# Side-chain swaps in a nanobody modelled against a DksA/TraR-type zinc finger protein

A lone phenylalanine, set in a loop, is the only aromatic residue in a site otherwise rich in leucines and acidic side chains. The site belongs to a zinc finger DksA/TraR C4-type domain-containing protein from an Actinomycetes bacterium.

Target sequence: MTDAESPNEALNDLHERVSDQIEELESRTTTPDTDASFADTAQVTAELDEQRSLTAELRELLDDVERALARLDDGTYGTCEVCGVEIGDERLAELPATRFCIQHAA

Starting nanobody: QVQLVESGGALVQPGGSLRLSCAASGFTSNIYSARWYRQAPGKEREWVAGMNRYSGSTSYEDSVKGRFTISRDDARNTVYLQMNSLKPEDTAVYYCNVFSRRFYWGQGTQVTVSS

Predicted structure:
């Protein structure tokens, strides 16, 4: 009996975790901080900008996951989008949302 | 216990180079993305560089573009920031931030660029 996680299971788990983190960060951004003073305005603004930046990076990751799920559906999962070669199994196990072989990953 | 430990900060002369390391330990899930922030004395923390391990994309703040390179060593679970052509305005505490199941921050490593 193996405990190996299928690509679909791995991608859905990652999608859930990223979505949950985005929702958590957005709930803090959309809930006004009524305790902020004028003396703290620059710090509060910087913290909101940082949260927005982190959320944007998570949305990029979520987009990668959704594209990988679509590639499972259309049968192209596991091949490099640039050159078409098969992405190695070890790389896919570590990074299930990757669309690139090691040669074309940055 | 999940930990991020930055290292490699030092005092260096202008024009010098440093490589910062961010070693991750205790993670039960893979690290999916990473970024470096810095905070200069009297200023707010600002983003410096980031990477997404899935797309392989990297990005940089304009003032460090061409001088700094973010990279990773998957075998050591470590993220690096190579800093070349350092300037006094690069003086700051540098923080590593990674996403796994949530965002994690390191404690920071001090970089000082001074003659």
């Amino acid at each position: 009996m193996t405990d190996a996680e299928s690509p679909n299971e791995a991608l859905n788990d990652l999608h859930e975790r990223v979505s949950d983190q985005i929702e958590e960060l957005e709930s803090r951004t959309t809930t006004p901080d009524t305790d902020a003073s004028f003396a703290d305005t620059a710090q509060v603004t910087a913290e909101l900008d940082e949260q927005r930046s982190l959320t944007a990076e998570l949305r990029e990751l979520l987009d990668d996951v959704e594209r990988a799920l679509a590639r499972l559906d259309d049968g192209t999962y596991g091949t490099c989008e640039v050159c078409g070669v098969e992405i190695g199994d070890e790389r896919l196990a570590e990074l299930p949302a990757t669309r690139f072989c090691i040669q074309h990953a940055a | 216990q999940v930990q991020l430990v930055e290292s490699g900060g030092a005092l260096v002369q202008p024009g010098g180079s440093l490589r910062l390391s961010c070693a991750a330990s205790g993670f039960t899930s893979n690290i999916y993305s990473a970024r470096w922030y810095r905070q200069a004395p009297g200023k707010e923390r600002e983003w410096v560089a980031g990477m997404n391990r899935y797309s392989g994309s990297t990005s940089y703040e304009d003032s460090v573009k061409g001088r700094f390179t973010i990279s990773r060593d998957d075998a050591r679970n470590t993220v690096y920031l190579q800093m070349n052509s350092l300037k006094p305005e690069d003086t700051a505490v540098y923080y590593c931030n990674v996403f796994s199941r949530r965002f994690y921050w390191g404690q920071g490593t001090q970089v000082t660029v001074s003659s």

Nothing is measured in the laboratory; all structures and outcomes are computed. Each variant is compared with the parent sequence, meaning the best design up to that point. Swaps are always in the nanobody, which is numbered sequentially rather than by an antibody scheme.

## Arginine in place of Asn30

Asn30 lies in CDR1 and has no assignable contacts, because the starting design lacks a reliable docked position. With arginine here, the binder is predicted to bind less avidly. The variant is equally hard to place, so no contact explains the decline.

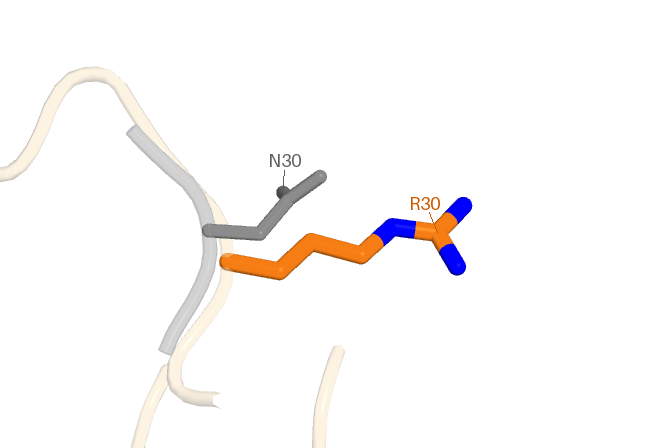
Arginine in place of Asn30, with the old binder laid onto the new pose; old side chains are gray, new ones orange and target residues blue, though none is near enough to draw here. Only one of the repeated predictions is pictured each time, with dashes for its possible hydrogen bonds; some don't hold up in repeat predictions, and the text doesn't count them.

## Leucine in place of Asn52

Asn52, in CDR2, likewise has no known partner. Introducing leucine is predicted to impair binding. The swap trades a polar amide for a hydrocarbon, but the complex remains too uncertain to interpret.

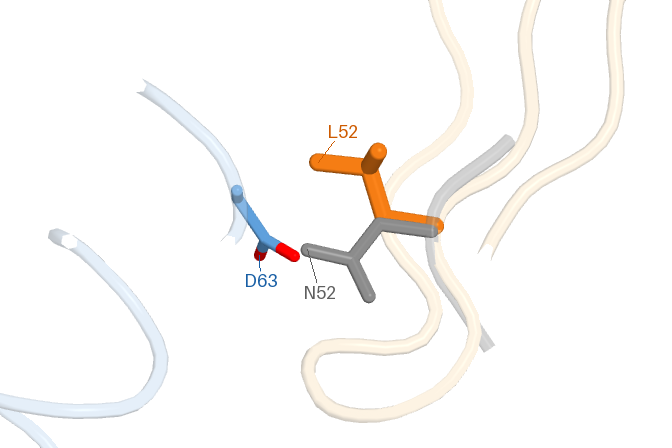
Leucine in place of Asn52, the old binder laid onto the new pose, with target Asp63.

## Tyrosine in place of Asn52

The same asparagine next gives way to a large aromatic side chain. The prediction is a worse binder. Again, no dependable arrangement emerges to suggest a cause.

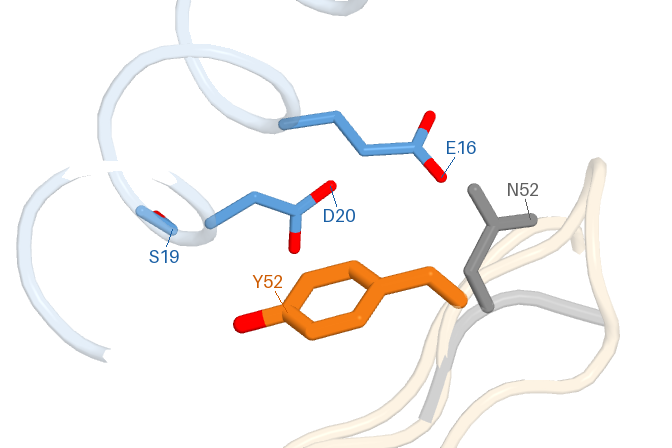
Tyrosine in place of Asn52, the old binder laid onto the new pose, with target Glu16, Ser19 and Asp20.

## Aspartate in place of Phe103

Phe103 sits in CDR3, also without defined contacts. Calculations indicate that aspartate disfavors complex formation. An added negative charge could be unwelcome on so acidic a target, although the unresolved pose cannot confirm this.

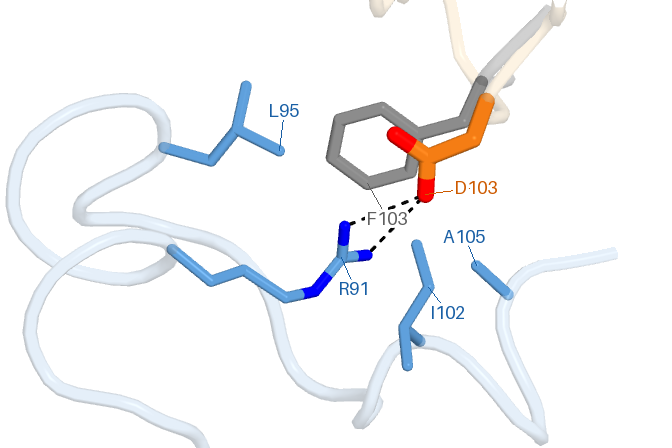
Aspartate in place of Phe103, the old binder laid onto the new pose, with target Arg91, Leu95, Ile102 and Ala105.

## Serines in place of Asn30 and Arg101

This variant shortens two side chains of unknown contacts, Asn30 in CDR1 and Arg101 in CDR3. The computed effect is strongly favorable, and the double variant becomes the parent sequence.

The nanobody now docks in a definite way. Ser30 rests against the target's Glu94 and hydrogen-bonds to its backbone, while Ser101 only grazes the target's Arg17 and Gln21. Removing Arg101 may avoid crowding or repulsion near Arg17, but neither swap can be credited alone.

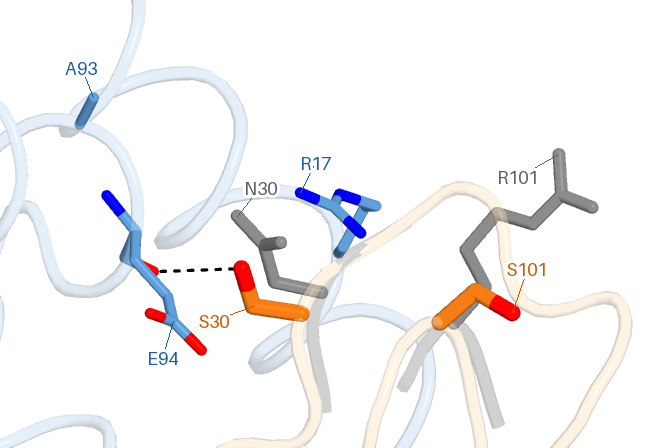
Serines in place of Asn30 and Arg101, with target Arg17, Ala93 and Glu94.

## Leucine in place of Arg53

Arg53, in CDR2, forms a salt bridge with the target's Glu94 and lies against its Leu95. With leucine substituted, affinity is expected to decrease. Leu53 scarcely reaches the target's Arg91 and Leu95. The binder's Tyr54 gains a backbone hydrogen bond to target Thr98, which apparently does not make up for the lost charge pair.

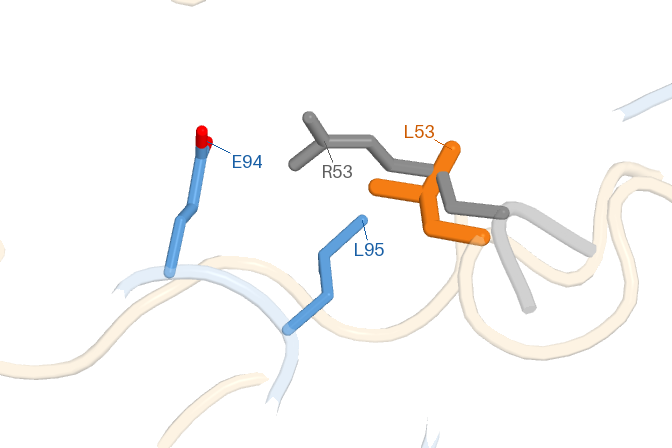
Leucine in place of Arg53, with target Glu94 and Leu95.

## Tryptophan in place of Arg53

A bulky ring system now replaces the arginine that engages target Glu94 and Leu95. The binder is predicted to bind far less avidly. It no longer docks convincingly, perhaps because tryptophan both forfeits the salt bridge and fits poorly where a flexible chain lay.

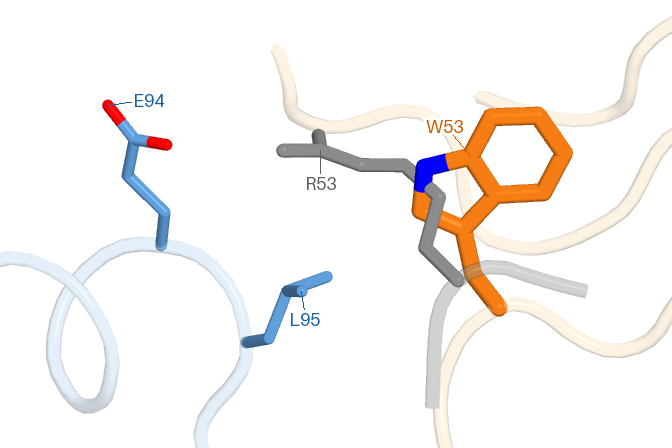
Tryptophan in place of Arg53, with target Glu94 and Leu95.

## Leucine in place of Phe99

Phe99, in CDR3, covers a mostly nonpolar helical patch formed by the target's Val18, Gln21, Leu58 and Leu61. Introducing leucine is predicted to impair binding severely. The pose becomes unreliable, suggesting that a smaller side chain cannot span the patch even though it is hydrophobic.

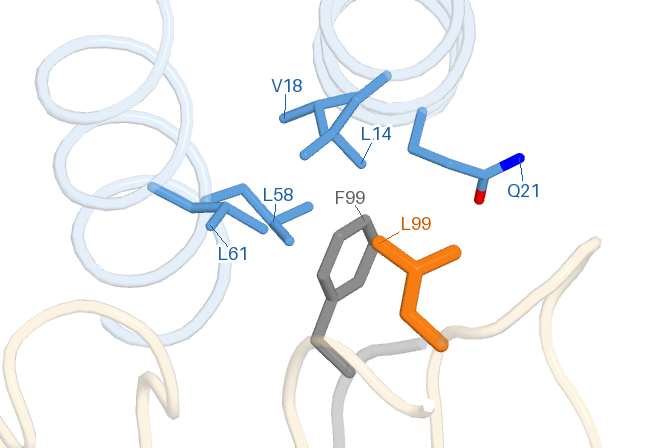
Leucine in place of Phe99, with target Leu14, Val18, Gln21, Leu58 and Leu61.

## Glycine in place of Ser30

Glycine removes the side chain from Ser30, which packs and hydrogen-bonds at the target's Glu94. The prediction is essentially unchanged binding, and serine stays.

Gly30 makes only a glancing contact with Glu94. Elsewhere, the binder's Ser33 meets target Leu61, and the target's Arg91 gains a salt bridge with binder Asp74 but also nears the like-charged Arg53. Either the serine's hydrogen bond matters little or these shifts offset its loss.

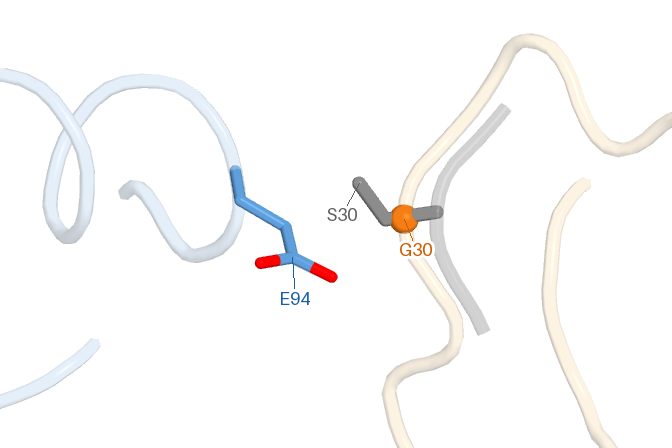
Glycine in place of Ser30, with target Glu94.

## Glutamate in place of Arg53

This swap reverses the charge of the residue that pairs with target Glu94 and touches Leu95. Calculations indicate that it disfavors the complex. Glu53 merely brushes the target's Arg91 and Leu95 and forms no replacement salt bridge, so the lost attraction is the likely cost.

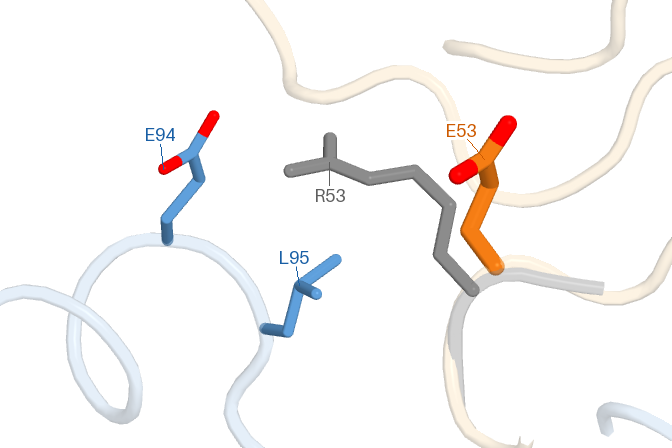
Glutamate in place of Arg53, with target Glu94 and Leu95.

## Leucine in place of Tyr32

Tyr32, in CDR1, contacts the target's Leu14, Leu61 and Leu95. The computed effect of leucine is favorable, and the swap is carried into the parent sequence.

Leu32 itself keeps only the Leu61 contact. However, the binder's Ser33 now also meets Leu61 and framework Trp47 hydrogen-bonds to target Glu57, while binder Ser29 loses a hydrogen bond to target Arg17. A more compact nonpolar side chain may let the nanobody seat better against the helix.

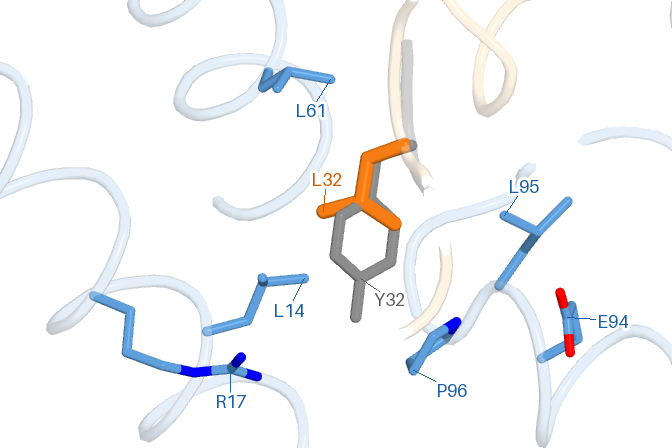
Leucine in place of Tyr32, with target Leu14, Arg17, Leu61, Glu94, Leu95 and Pro96.

## Isoleucine in place of Tyr54

Tyr54, in CDR2, touches the target's Leu14, Leu61, Asp64 and the loop from Leu95 to Thr98, with a backbone hydrogen bond to Thr98. With isoleucine, affinity is expected to stay about the same, so the parent sequence stands.

Ile54 retains Asp64, Ala97, Thr98 and the backbone bond. The binder's Leu32 picks up target Leu14, while the new Ser33 and Trp47 contacts disappear. The ring seems dispensable, possibly because the backbone bond survives and Leu32 partly compensates.

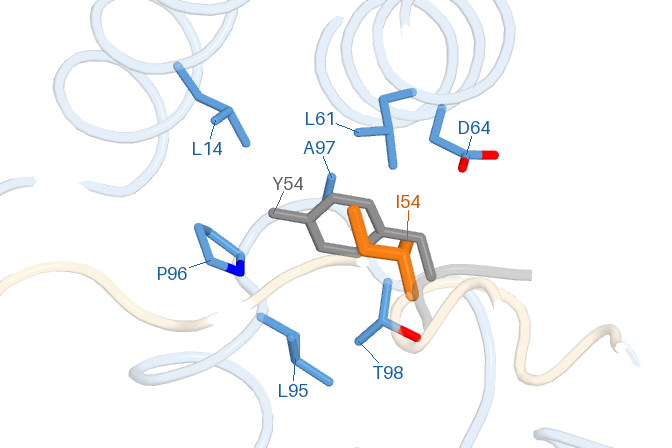
Isoleucine in place of Tyr54, with target Leu14, Leu61, Asp64 and Leu95 to Thr98.

## Leucine in place of Phe99, alongside Leu32

In the current parent sequence, Phe99 still covers the target's Val18, Gln21, Leu58 and Leu61. With leucine, the binder is predicted to bind less avidly.

This time a pose survives, and Leu99 reaches only Leu58. The binder's Leu32 and Ser33 leave target Leu61, and Trp47 loses its bond to Glu57. New contacts from binder Ser33, Arg35 and Arg53, to target Glu57, Leu54 and Arg91 respectively, evidently do not replace the ring's broad coverage.

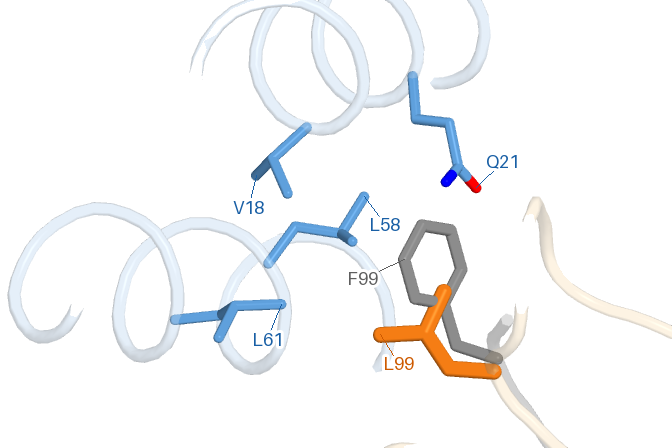
Leucine in place of Phe99, with target Val18, Gln21, Leu58 and Leu61.

## Proline in place of Phe103

Phe103 now lies on the target's Leu25, Leu54 and Leu58. Introducing proline is predicted to impair binding greatly. No trustworthy pose remains, plausibly because proline both strips aromatic surface from these leucines and constrains the CDR3 backbone.

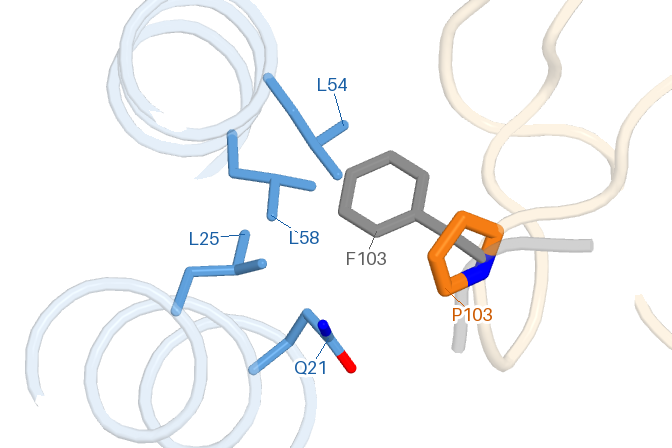
Proline in place of Phe103, with target Gln21, Leu25, Leu54 and Leu58.

## Glutamate in place of Arg53, alongside Leu32

Arg53 still pairs with target Glu94 and rests on Leu95 when the charge reversal is repeated. The prediction is a worse binder. Glu53 keeps the Leu95 contact, which points to charge, more than packing, as the arginine's contribution.

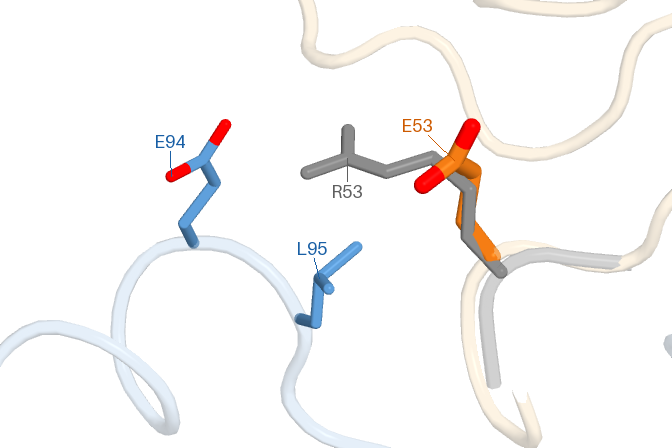
Glutamate in place of Arg53, with target Glu94 and Leu95.

## Serine in place of Leu32

A small polar residue replaces Leu32, whose partner is the target's Leu61. Calculations indicate that this strongly disfavors the complex. The docking becomes uncertain. Since tyrosine and leucine both support a pose, the position seems to need some hydrophobic bulk.

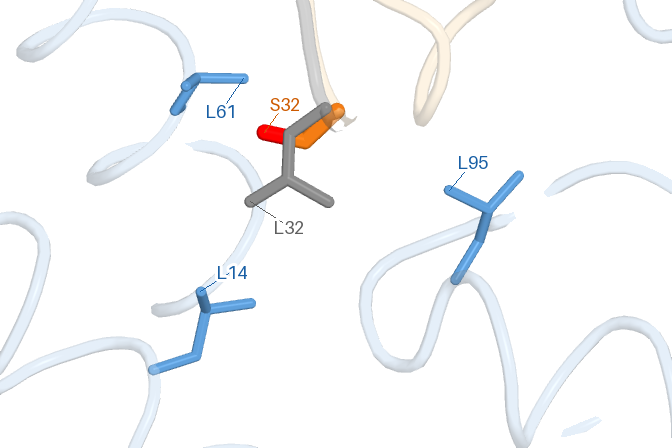
Serine in place of Leu32, with target Leu14, Leu61 and Leu95.

## Phenylalanine in place of Tyr54

This swap removes only the hydroxyl from Tyr54, which sits among the target's Leu14, Leu61, Asp64 and Leu95 to Thr98. The computed effect is favorable, and the variant becomes the parent sequence.

Phe54 keeps the backbone bond to Thr98 and every contact except Pro96, while the binder's Leu32 slips off target Leu61. The contacts alone do not explain the gain. Phenylalanine may avoid the cost of burying a hydroxyl while covering more surface than isoleucine.

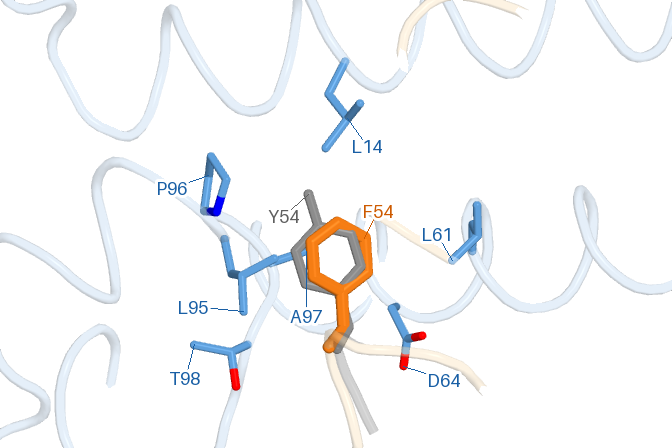
Phenylalanine in place of Tyr54, with target Leu14, Leu61, Asp64 and Leu95 to Thr98.

## Aspartate in place of Ser30 and tryptophan in place of Phe99

Ser30 bonds to the backbone of target Glu94, and Phe99 covers the target's Val18, Gln21, Leu58 and Leu61. With both swaps, affinity is expected to fall sharply. The model cannot place this variant reliably. Aspartate may repel Glu94, and tryptophan may overfill the patch, but their effects cannot be separated.

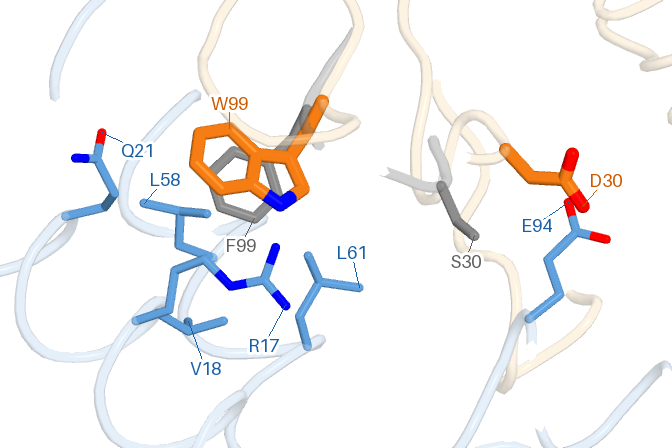
Aspartate in place of Ser30 and tryptophan in place of Phe99, laid onto the earlier design's pose, with target Arg17, Val18, Gln21, Leu58, Leu61 and Glu94.

## The resulting design and what the site favors

The best design carries Ser30, Leu32, Phe54 and Ser101. It has a confidently modelled interface and is predicted to bind far better than the starting nanobody.

Final sequence: QVQLVESGGALVQPGGSLRLSCAASGFTSSILSARWYRQAPGKEREWVAGMNRFSGSTSYEDSVKGRFTISRDDARNTVYLQMNSLKPEDTAVYYCNVFSSRFYWGQGTQVTVSS

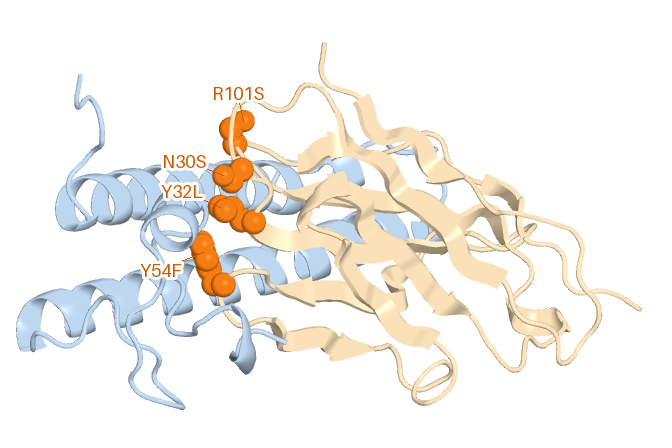
The final complex, with the target pale blue, the binder pale orange and side chains that differ from the start as orange spheres.

The predictions favor phenylalanines at binder positions 99 and 103 over the target's helical leucines, and another at 54 between those helices and the Leu95 to Thr98 loop. Position 32 does best with leucine, although that residue makes no direct contact in the final model. Position 53 favors arginine opposite target Glu94. Position 30 accepts serine or glycine, with serine at 101 as part of the same background.

Polar contacts complete the modelled interface. Binder Arg35 and Trp47 engage target Glu57, Arg45 pairs with Glu50, Tyr37 bonds to Ser53, and Asn52 bonds to Asp64. Binder Ser55 lies against the target's lone phenylalanine in the site, Phe100. Of these binder positions, only 52 is varied, and only before a reliable pose exists.

The predictions argue against leucine at 99, proline or aspartate at 103, serine at 32, and neutral or acidic replacements for Arg53. They also disfavor combining aspartate at 30 with tryptophan at 99.